# Reading a nanobody interface, substitution by substitution

The target is a DUF3572 family protein from Martelella: MQHFQKETEKTAPDEDLAIAILVWLSNEPDMLNRFCALSGVEAGQLRALTEDPGFERAMIGFIAGHEPTLMAFCNDNGIAPETISRAWQKLEYGEGSGR

The starting binder is a nanobody: QVQLVESGGGLVQAGGSLRLSCTASGYTSALFIMAWYRQAPGKERELVAAINIFGRTDYADSVKGRFTISRDNTKNTVSLQMDSLKPEDTAVYYCNAKRNSGWSDDFADFWGQGTQVTVSS

In silico complex, binder last:
């Protein structure tokens, strides 16, 4: 699987997905407000979140944990909801661990 | 669904230390905020400390500088290190976790059963 091997370079697909979610949030005021209310993060702090150790988990978990948000993001970005589910399960289990 | 299991409570002399621990299981989405609350007899439950998924913390004024909340994202464990304990810290301490709630516009809240902390003078 050539695609599989090329995409196994670290966590690049999950990081790219998390960044896509952040960009989407920055252009979706209602979803951004919901994220800020849930996380306690202020809108002016969004860009700095990419440097936080919980960034991927927060972005992917926010989308995965709320069906209307999941469908809106996936619809706007042409992504299958199963891609989000797999990314979240990977973060829960950790690589090489059966949590 | 979400189950919170607390440990580490007990009896301690004033000036002593305790470490509370809480582990979350049975969740299907991220736990965005984990927190410790406490309730002393005859009082309302109050926030002691909270930590969000990014590791940013908030503390009640009465515990700042004495208590430290921390979080292990790989185990979804939240801990409360309680130093320089005072009799006024005597309470039942409750673990709390908050997540997105499926189809609802509300957020889901989960609570542990509580662990007793007693500080004798």
């Amino acid at each position: 699987m050539q695609h599989f091997q090329k995409e196994t370079e670290k966590t690049a697909p999950d990081e790219d997905l998390a960044i896509a979610i952040l960009v989407w949030l920055s252009n979706e005021p209602d979803m951004l407000n919901r994220f800020c209310a849930l996380s306690g993060v202020e809108a002016g702090q969004l860009r700095a979140l990419t440097e936080d150790p919980g960034f991927e988990r927060a972005m992917i978990g926010f989308i995965a944990g709320h069906e209307p948000t999941l469908m809106a993001f996936c619809n706007d970005n042409g992504i299958a909801p199963e891609t989000i589910s797999r990314a979240w399960q990977k973060l829960e289990y950790g690589e090489g661990s059966g949590r | 669904q979400v189950q919170l299991v607390e440990s580490g409570g007990g009896l301690v002399q004033a000036g002593g230390s305790l470490r509370l621990s809480c582990t979350a299981s049975g969740y299907t989405s991220a736990l965005f905020i984990m927190a410790w609350y406490r309730q002393a007899p005859g009082k309302e439950r109050e926030l002691v400390a909270a930590i969000n998924i990014f590791g940013r913390t908030d503390y009640a004024d009465s515990v700042k500088g004495r208590f430290t909340i921390s979080r292990d994202n790989t185990k979804n464990t939240v801990s409360l290190q309680m130093d320089s304990l005072k009799p006024e810290d005597t309470a039942v301490y409750y673990c709390n976790a908050k997540r997105n709630s499926g189809w609802s516009d509300d957020f889901a809240d989960f609570w542990g059963q509580g662990t007793q902390v007693t500080v004798s003078s």

Residues are numbered sequentially along each chain, without an antibody numbering scheme. Every structure and outcome here is a computed prediction, untested by experiment.

The site is mostly helical. Binder Phe32, in CDR1, lies against target Phe35, Leu38, Ser39, Ala58, Gly61 and Phe62. Nearby, binder Phe54, in CDR2, covers a patch that includes target Val41 and Leu49. CDR3 runs along a more polar stretch formed by target Arg34 and Gly65 through Pro68.

Each round alters the parent sequence, meaning the best design so far.

## Phe107Thr

Can a small, polar threonine stand in for a phenylalanine in CDR3? The substitution is computed to be strongly unfavorable. Binder Phe107 rests against target Arg34, Ala37 and Leu38, and with threonine the nanobody cannot be placed reliably. Threonine is probably too short to cover that surface.

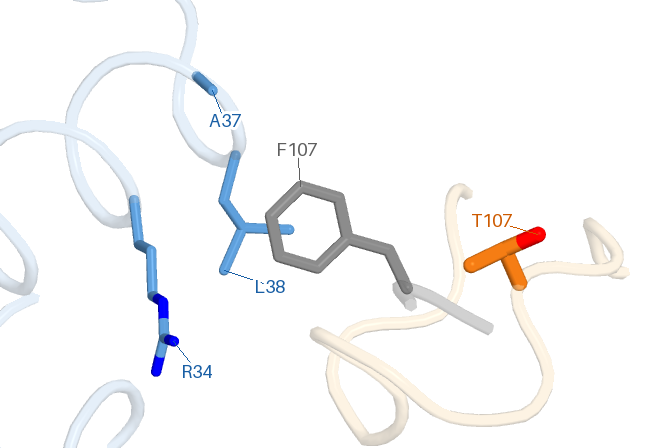
Phe107Thr beside target Arg34, Ala37 and Leu38, with the old side chain gray, the new one orange and target residues blue. Each close-up shows one of several predicted models, with close polar atoms joined by dashes; some don't hold up in repeat predictions, and the text doesn't count them.

## Phe54Ser and Ser104Val

What if CDR2 trades a ring for serine while CDR3 gains a valine? The calculation strongly disfavors the pair. Binder Phe54 meets target Phe35, Val41, Leu49, Asp52, Gly54 and Ala58, while the backbone of binder Ser104 hydrogen-bonds to target Arg34 and His66. The variant has no dependable pose. Lost hydrophobic cover is a plausible cause, but either substitution could be responsible.

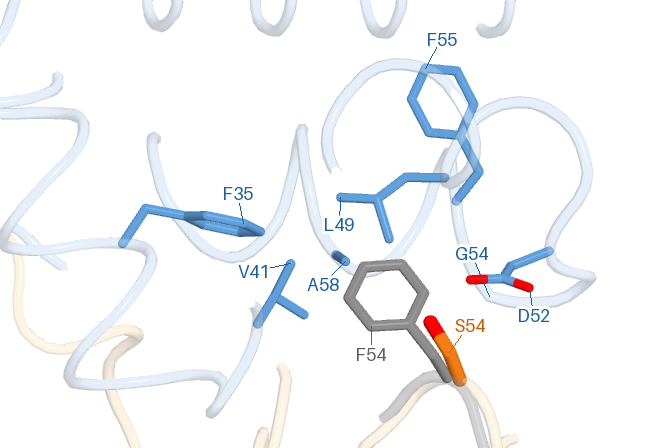
Phe54Ser, laid onto the parent's pose, among target Phe35, Val41, Leu49 and Ala58.

## Ile53Val and Asn100Thr

How do two modest changes fare, one in CDR2 and one in CDR3? Together they are computed to be highly unfavorable. Binder Ile53 leans on target Arg57 and Ala58. Binder Asn100 hydrogen-bonds to target Arg34 and the Phe62 backbone, nestling among Leu38, Gly65 and His66. With one side chain shortened and the other's amide removed, no convincing complex emerges.

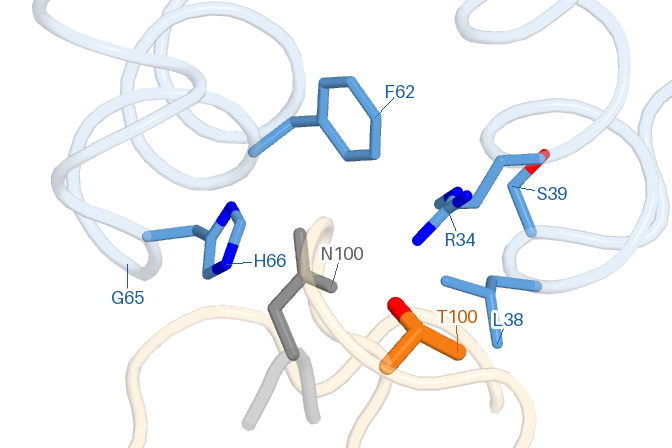
Asn100Thr with target Arg34, Leu38, Phe62, Gly65 and His66.

## Asn100Leu

What does leucine, similar in shape to asparagine, do at this CDR3 position? It is strongly disfavored by the calculation, and the binder's placement becomes uncertain. A hydrocarbon side chain cannot reproduce the hydrogen bonds to target Arg34 and Phe62, which suggests that filling this space is not enough.

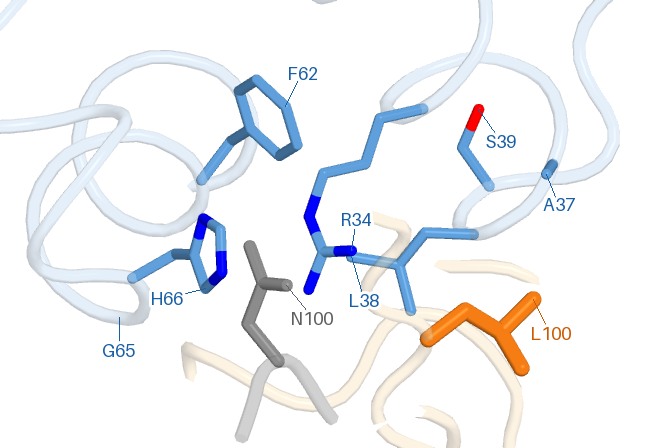
Asn100Leu, superimposed on the parent's pose, near target Arg34, Leu38 and Phe62.

## Phe54Tyr and Ser104Arg

What comes of adding a hydroxyl in CDR2 and a positive charge in CDR3? The combination is computed to be very unfavorable, with no trustworthy pose. Tyrosine may bury a polar group near target Val41 and Leu49, or the new arginine may be repelled by target Arg34. This round cannot separate the two.

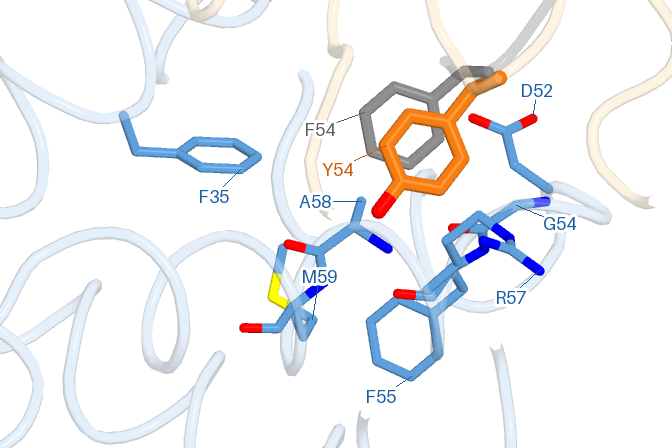
Phe54Tyr, laid onto the parent's pose, with target Phe35, Asp52, Phe55 and Ala58.

## Ile33Val and Asn100Ser

What happens when side chains shrink in both CDR1 and CDR3? The calculation disfavors this heavily. Binder Ile33 only grazes target Leu38, whereas binder Asn100 bonds to target Arg34 and Phe62. Serine's shorter reach is therefore the likelier problem, although the variant gives no reliable structure to inspect.

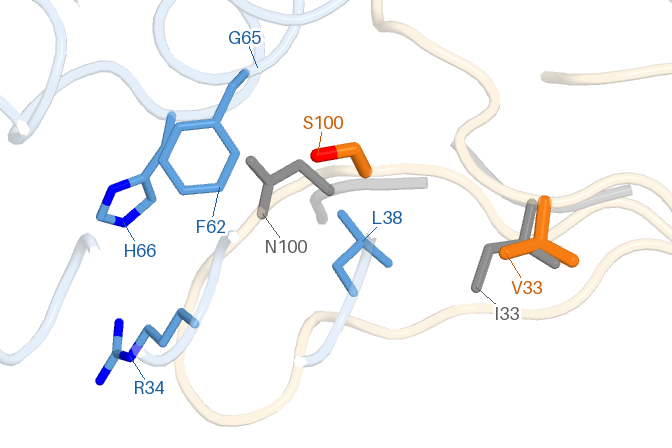
Asn100Ser and Ile33Val with target Arg34, Leu38 and Phe62.

## Phe54Met and Ser104Tyr

How about a flexible methionine in CDR2 with a tyrosine in CDR3? This pair is computed to be unfavorable, and its docking is uncertain. Methionine keeps hydrophobic character for the patch around target Leu49, while tyrosine adds bulk where the loop approaches target Arg34 and His66. Either might disturb the fit. The starting design remains the parent sequence.

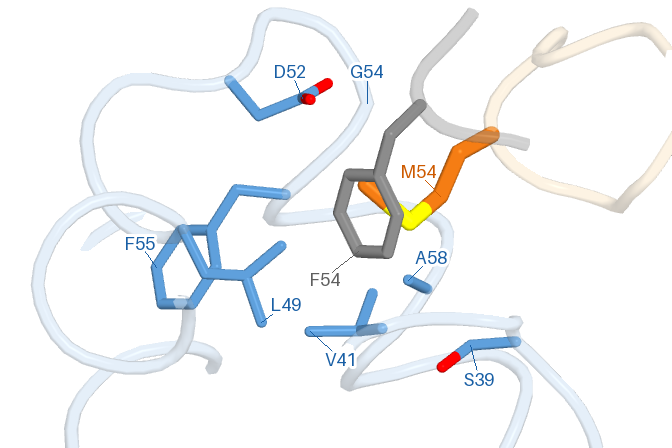
Phe54Met near target Val41, Leu49, Asp52 and Phe55.

## Thr28Ile and Asn100Gln

What follows from an isoleucine in CDR1 and a longer amide in CDR3? The calculation favors the pair, and both enter the parent sequence. Binder Gln100 keeps the hydrogen bonds to target Arg34 and the Phe62 backbone, along with the surrounding packing. Binder Ile28 merely brushes target Trp88, losing the backbone hydrogen bond that threonine makes, while binder Asp105 gains a bond to target His66. The longer amide may let CDR3 settle better, but neither substitution is tested alone.

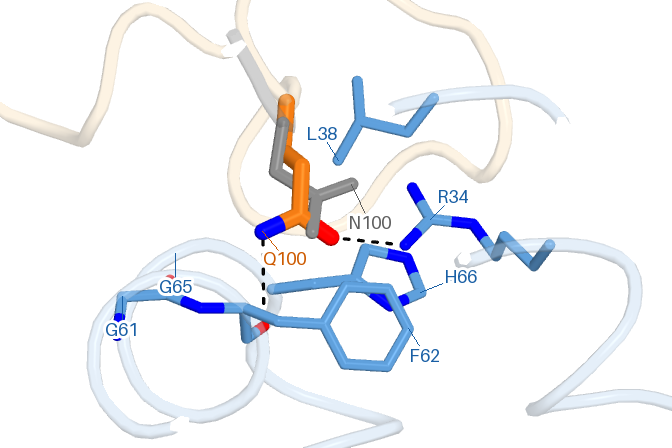
Asn100Gln among target Arg34, Leu38, Gly61, Phe62, Gly65 and His66.

## Ser101Tyr

Does the next position along CDR3 suit an aromatic ring? Tyrosine is computed to be strongly unfavorable. Binder Ser101 makes only glancing contact with target Gly65, yet replacing it leaves no credible pose. That faint contact does not explain so large an effect.

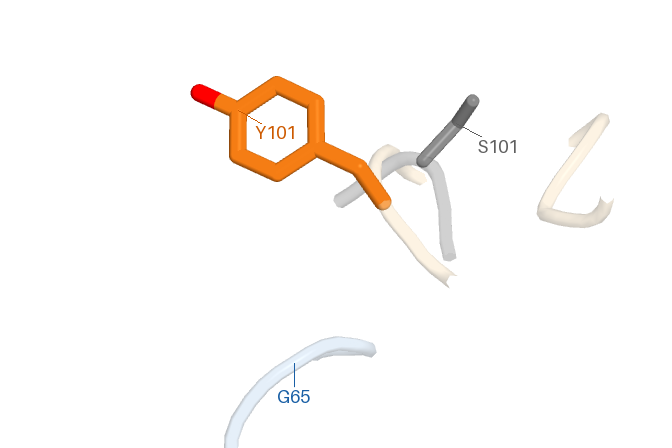
Ser101Tyr beside target Gly65.

## Lys98Ile and Gly102Arg

What if CDR3 gives up a positive charge in one place and acquires one in another? The exchange is computed to be favorable, and both substitutions are carried forward. Binder Arg102 retains glycine's backbone hydrogen bond with target Glu67 and adds packing and a salt bridge to the same residue. Binder Ile98 touches target Leu38 more lightly than lysine does.

Elsewhere, binder Asn76 replaces Tyr27 as the partner of target Glu92, binder Ile28 gains a backbone bond to target Trp88, and binder Arg56 loses its salt bridge to target Asp52. The new charge pair is an appealing explanation, though it is not isolated.

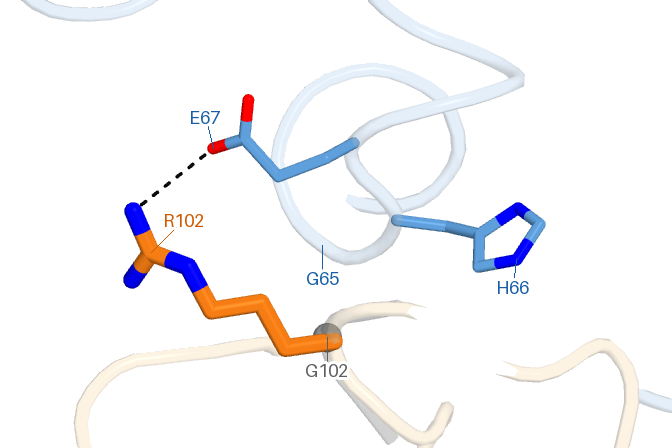
Gly102Arg with target Gly65, His66 and Glu67.

## Phe32Leu

Can leucine do the work of phenylalanine in CDR1? This substitution is sharply disfavored by the calculation. Binder Phe32 spans the target from Leu38 and Ser39 to Ala58, Gly61 and Phe62, whereas leucine holds no lasting contact. The center of the site seems to need the reach and flat face of the ring.

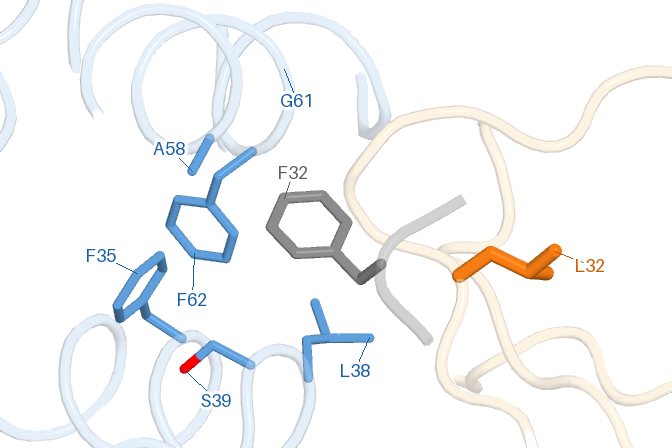
Phe32Leu among target Phe35, Leu38, Ser39, Ala58, Gly61 and Phe62.

## Arg56Asn and Gln100Pro

Where do an asparagine in CDR2 and a proline in CDR3 lead? The result is computed to be highly unfavorable. Binder Arg56 hydrogen-bonds to target Gln45, but asparagine finds no consistent partner. Binder Pro100 keeps only the contact with target Leu38, giving up the bonds to Arg34 and Phe62. Both losses may contribute, and proline may also distort the loop.

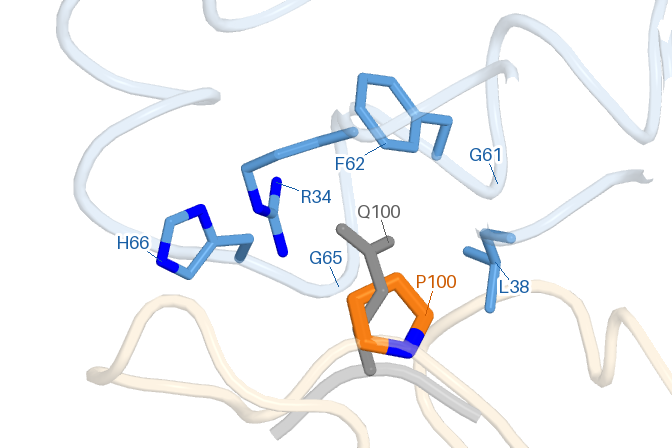
Gln100Pro with target Arg34, Leu38 and Phe62.

## Arg99Gly

What is the effect of removing a CDR3 side chain altogether? Glycine is favored by the calculation and joins the parent sequence. Binder Arg99 has no regular partner on the target, and glycine only skims target Leu38.

The larger changes lie elsewhere. Binder Ile33 now meets target Ser39, binder Phe54 reaches target Phe55, and binder Arg56 recovers its salt bridge with target Asp52. Meanwhile, binder Asn76 loses its bond to target Glu92, and binder Gln100 sheds some packing. Less bulk or a freer backbone may let the loops reseat.

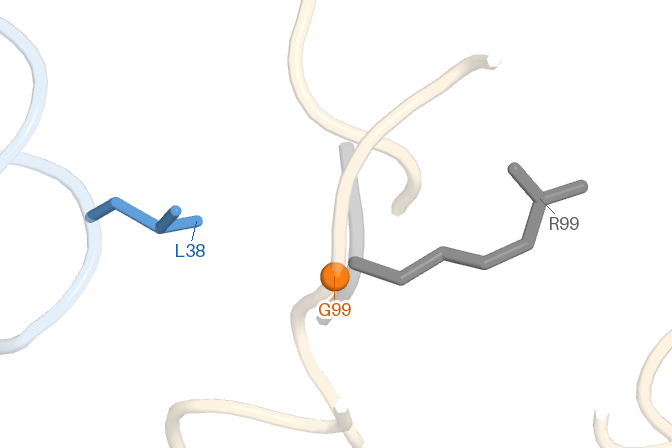
Arg99Gly near target Leu38.

## Phe54Trp

How does a larger ring fare in CDR2? Tryptophan is computed to be unfavorable. It keeps most of phenylalanine's neighbors but loses target Phe35. The contact of binder Ile33 with target Ser39 also disappears, as does the salt bridge from binder Arg56 to target Asp52. The extra bulk perhaps nudges these residues out of place.

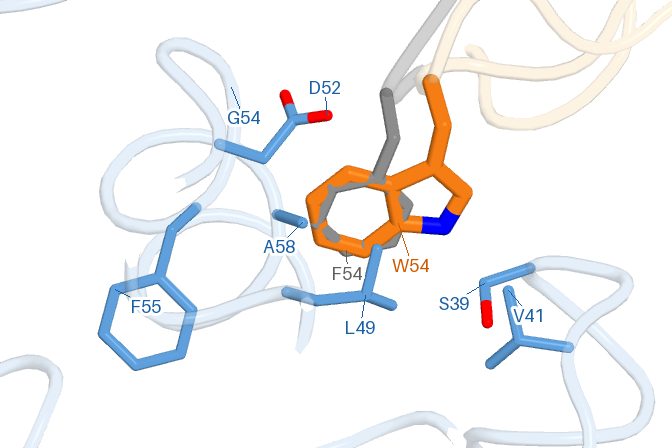
Phe54Trp with target Ser39, Val41, Leu49, Asp52 and Phe55.

## Asn52Met and Phe54Ile

What if CDR2 takes two aliphatic side chains? The pair is computed to be roughly neutral, and the parent sequence stays as it is. Binder Met52 lies against target Gly40, replacing asparagine's hydrogen bond to the target Ser39 backbone. Binder Ile54 retains only target Leu49 and Asp52. The contacts do not explain why this thinner interface fares as well, though methionine might compensate.

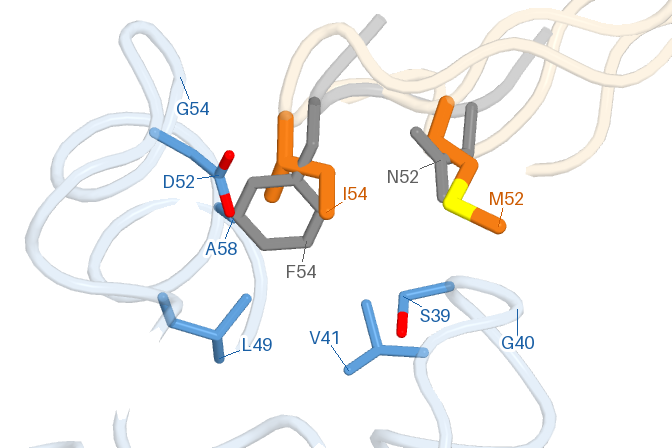
Phe54Ile and Asn52Met with target Ser39, Gly40, Leu49 and Asp52.

## Gln100Asp and Arg102Gly

How does CDR3 respond to a new acid and the return of a glycine? The calculation strongly disfavors the combination. Binder Asp100 forms a salt bridge with target Arg34 but loses glutamine's bonds to the target Gly61 and Phe62 backbone and its packing against Leu38 and Phe62. Binder Gly102 keeps the backbone bond to target Glu67 and adds one to Gly65, but forfeits the salt bridge. The new charge pair apparently cannot repay the combined losses.

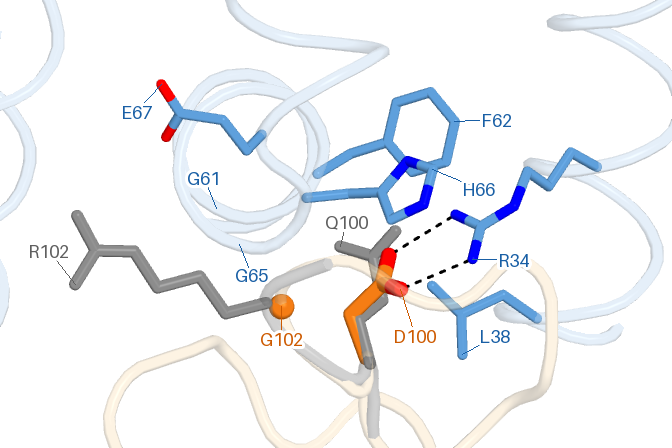
Gln100Asp and Arg102Gly with target Arg34, Gly61, Phe62 and Glu67.

## Gly99Val and Gln100Val

What do adjacent valines do to CDR3? They are computed to be very unfavorable. Binder Val99, like glycine, hardly reaches target Leu38. Binder Val100 fits against target Leu38, Phe62, Gly65 and His66 but makes none of glutamine's hydrogen bonds. The missing amide is again a likely cause, although branched residues could also stiffen the loop.

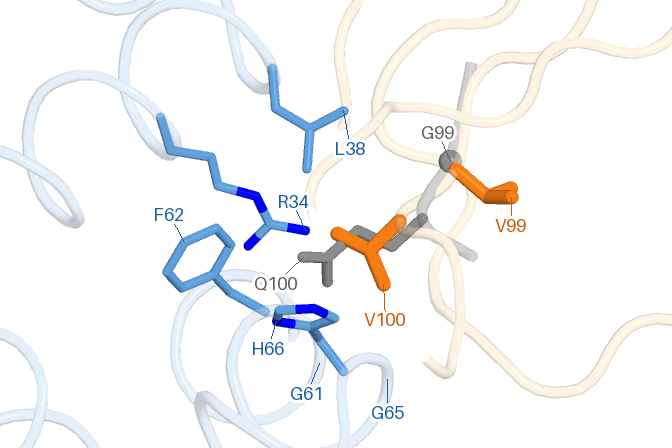
Gln100Val and Gly99Val with target Arg34, Leu38, Phe62 and His66.

## Thr28Ile, Lys98Ile, Arg99Gly, Asn100Gln and Gly102Arg together

The best design carries these five substitutions. It is computed to be far more favorable than the start, and its interface is predicted with confidence.

Its sequence is: QVQLVESGGGLVQAGGSLRLSCTASGYISALFIMAWYRQAPGKERELVAAINIFGRTDYADSVKGRFTISRDNTKNTVSLQMDSLKPEDTAVYYCNAIGQSRWSDDFADFWGQGTQVTVSS

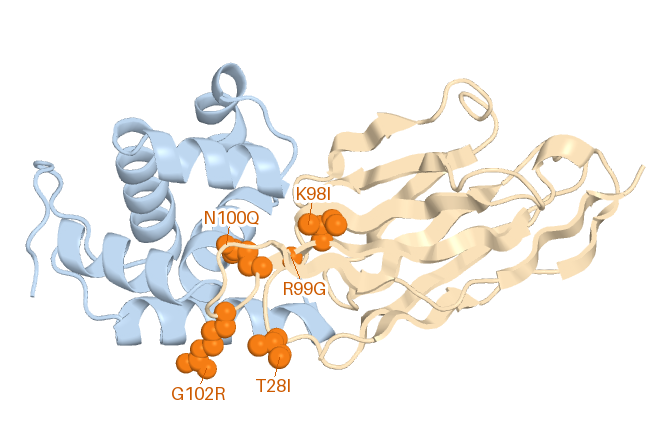
The whole final complex, with the target pale blue, the binder pale orange and side chains that differ from the start as orange spheres.

So what does this target want from a binder? The predictions favor phenylalanine at binder positions 32 and 107, both against target Leu38. At position 100 they favor an amide that can bond to target Arg34 and the backbone around Phe62. Every variant lacking that amide fares much worse, although only leucine is tested alone. They also favor glycine at binder position 99, and arginine at 102, facing target Glu67, in company with isoleucine at 98.

In CDR2, the predictions favor a hydrophobic side chain at position 54 for the patch around target Leu49: phenylalanine, or about equally isoleucine when paired with binder Met52. They argue against tryptophan there, against shrinking binder Phe32 or Phe107, and against tyrosine at 101. Binder Ser104 is prudently kept, though its replacements are disfavored only alongside changes at position 54.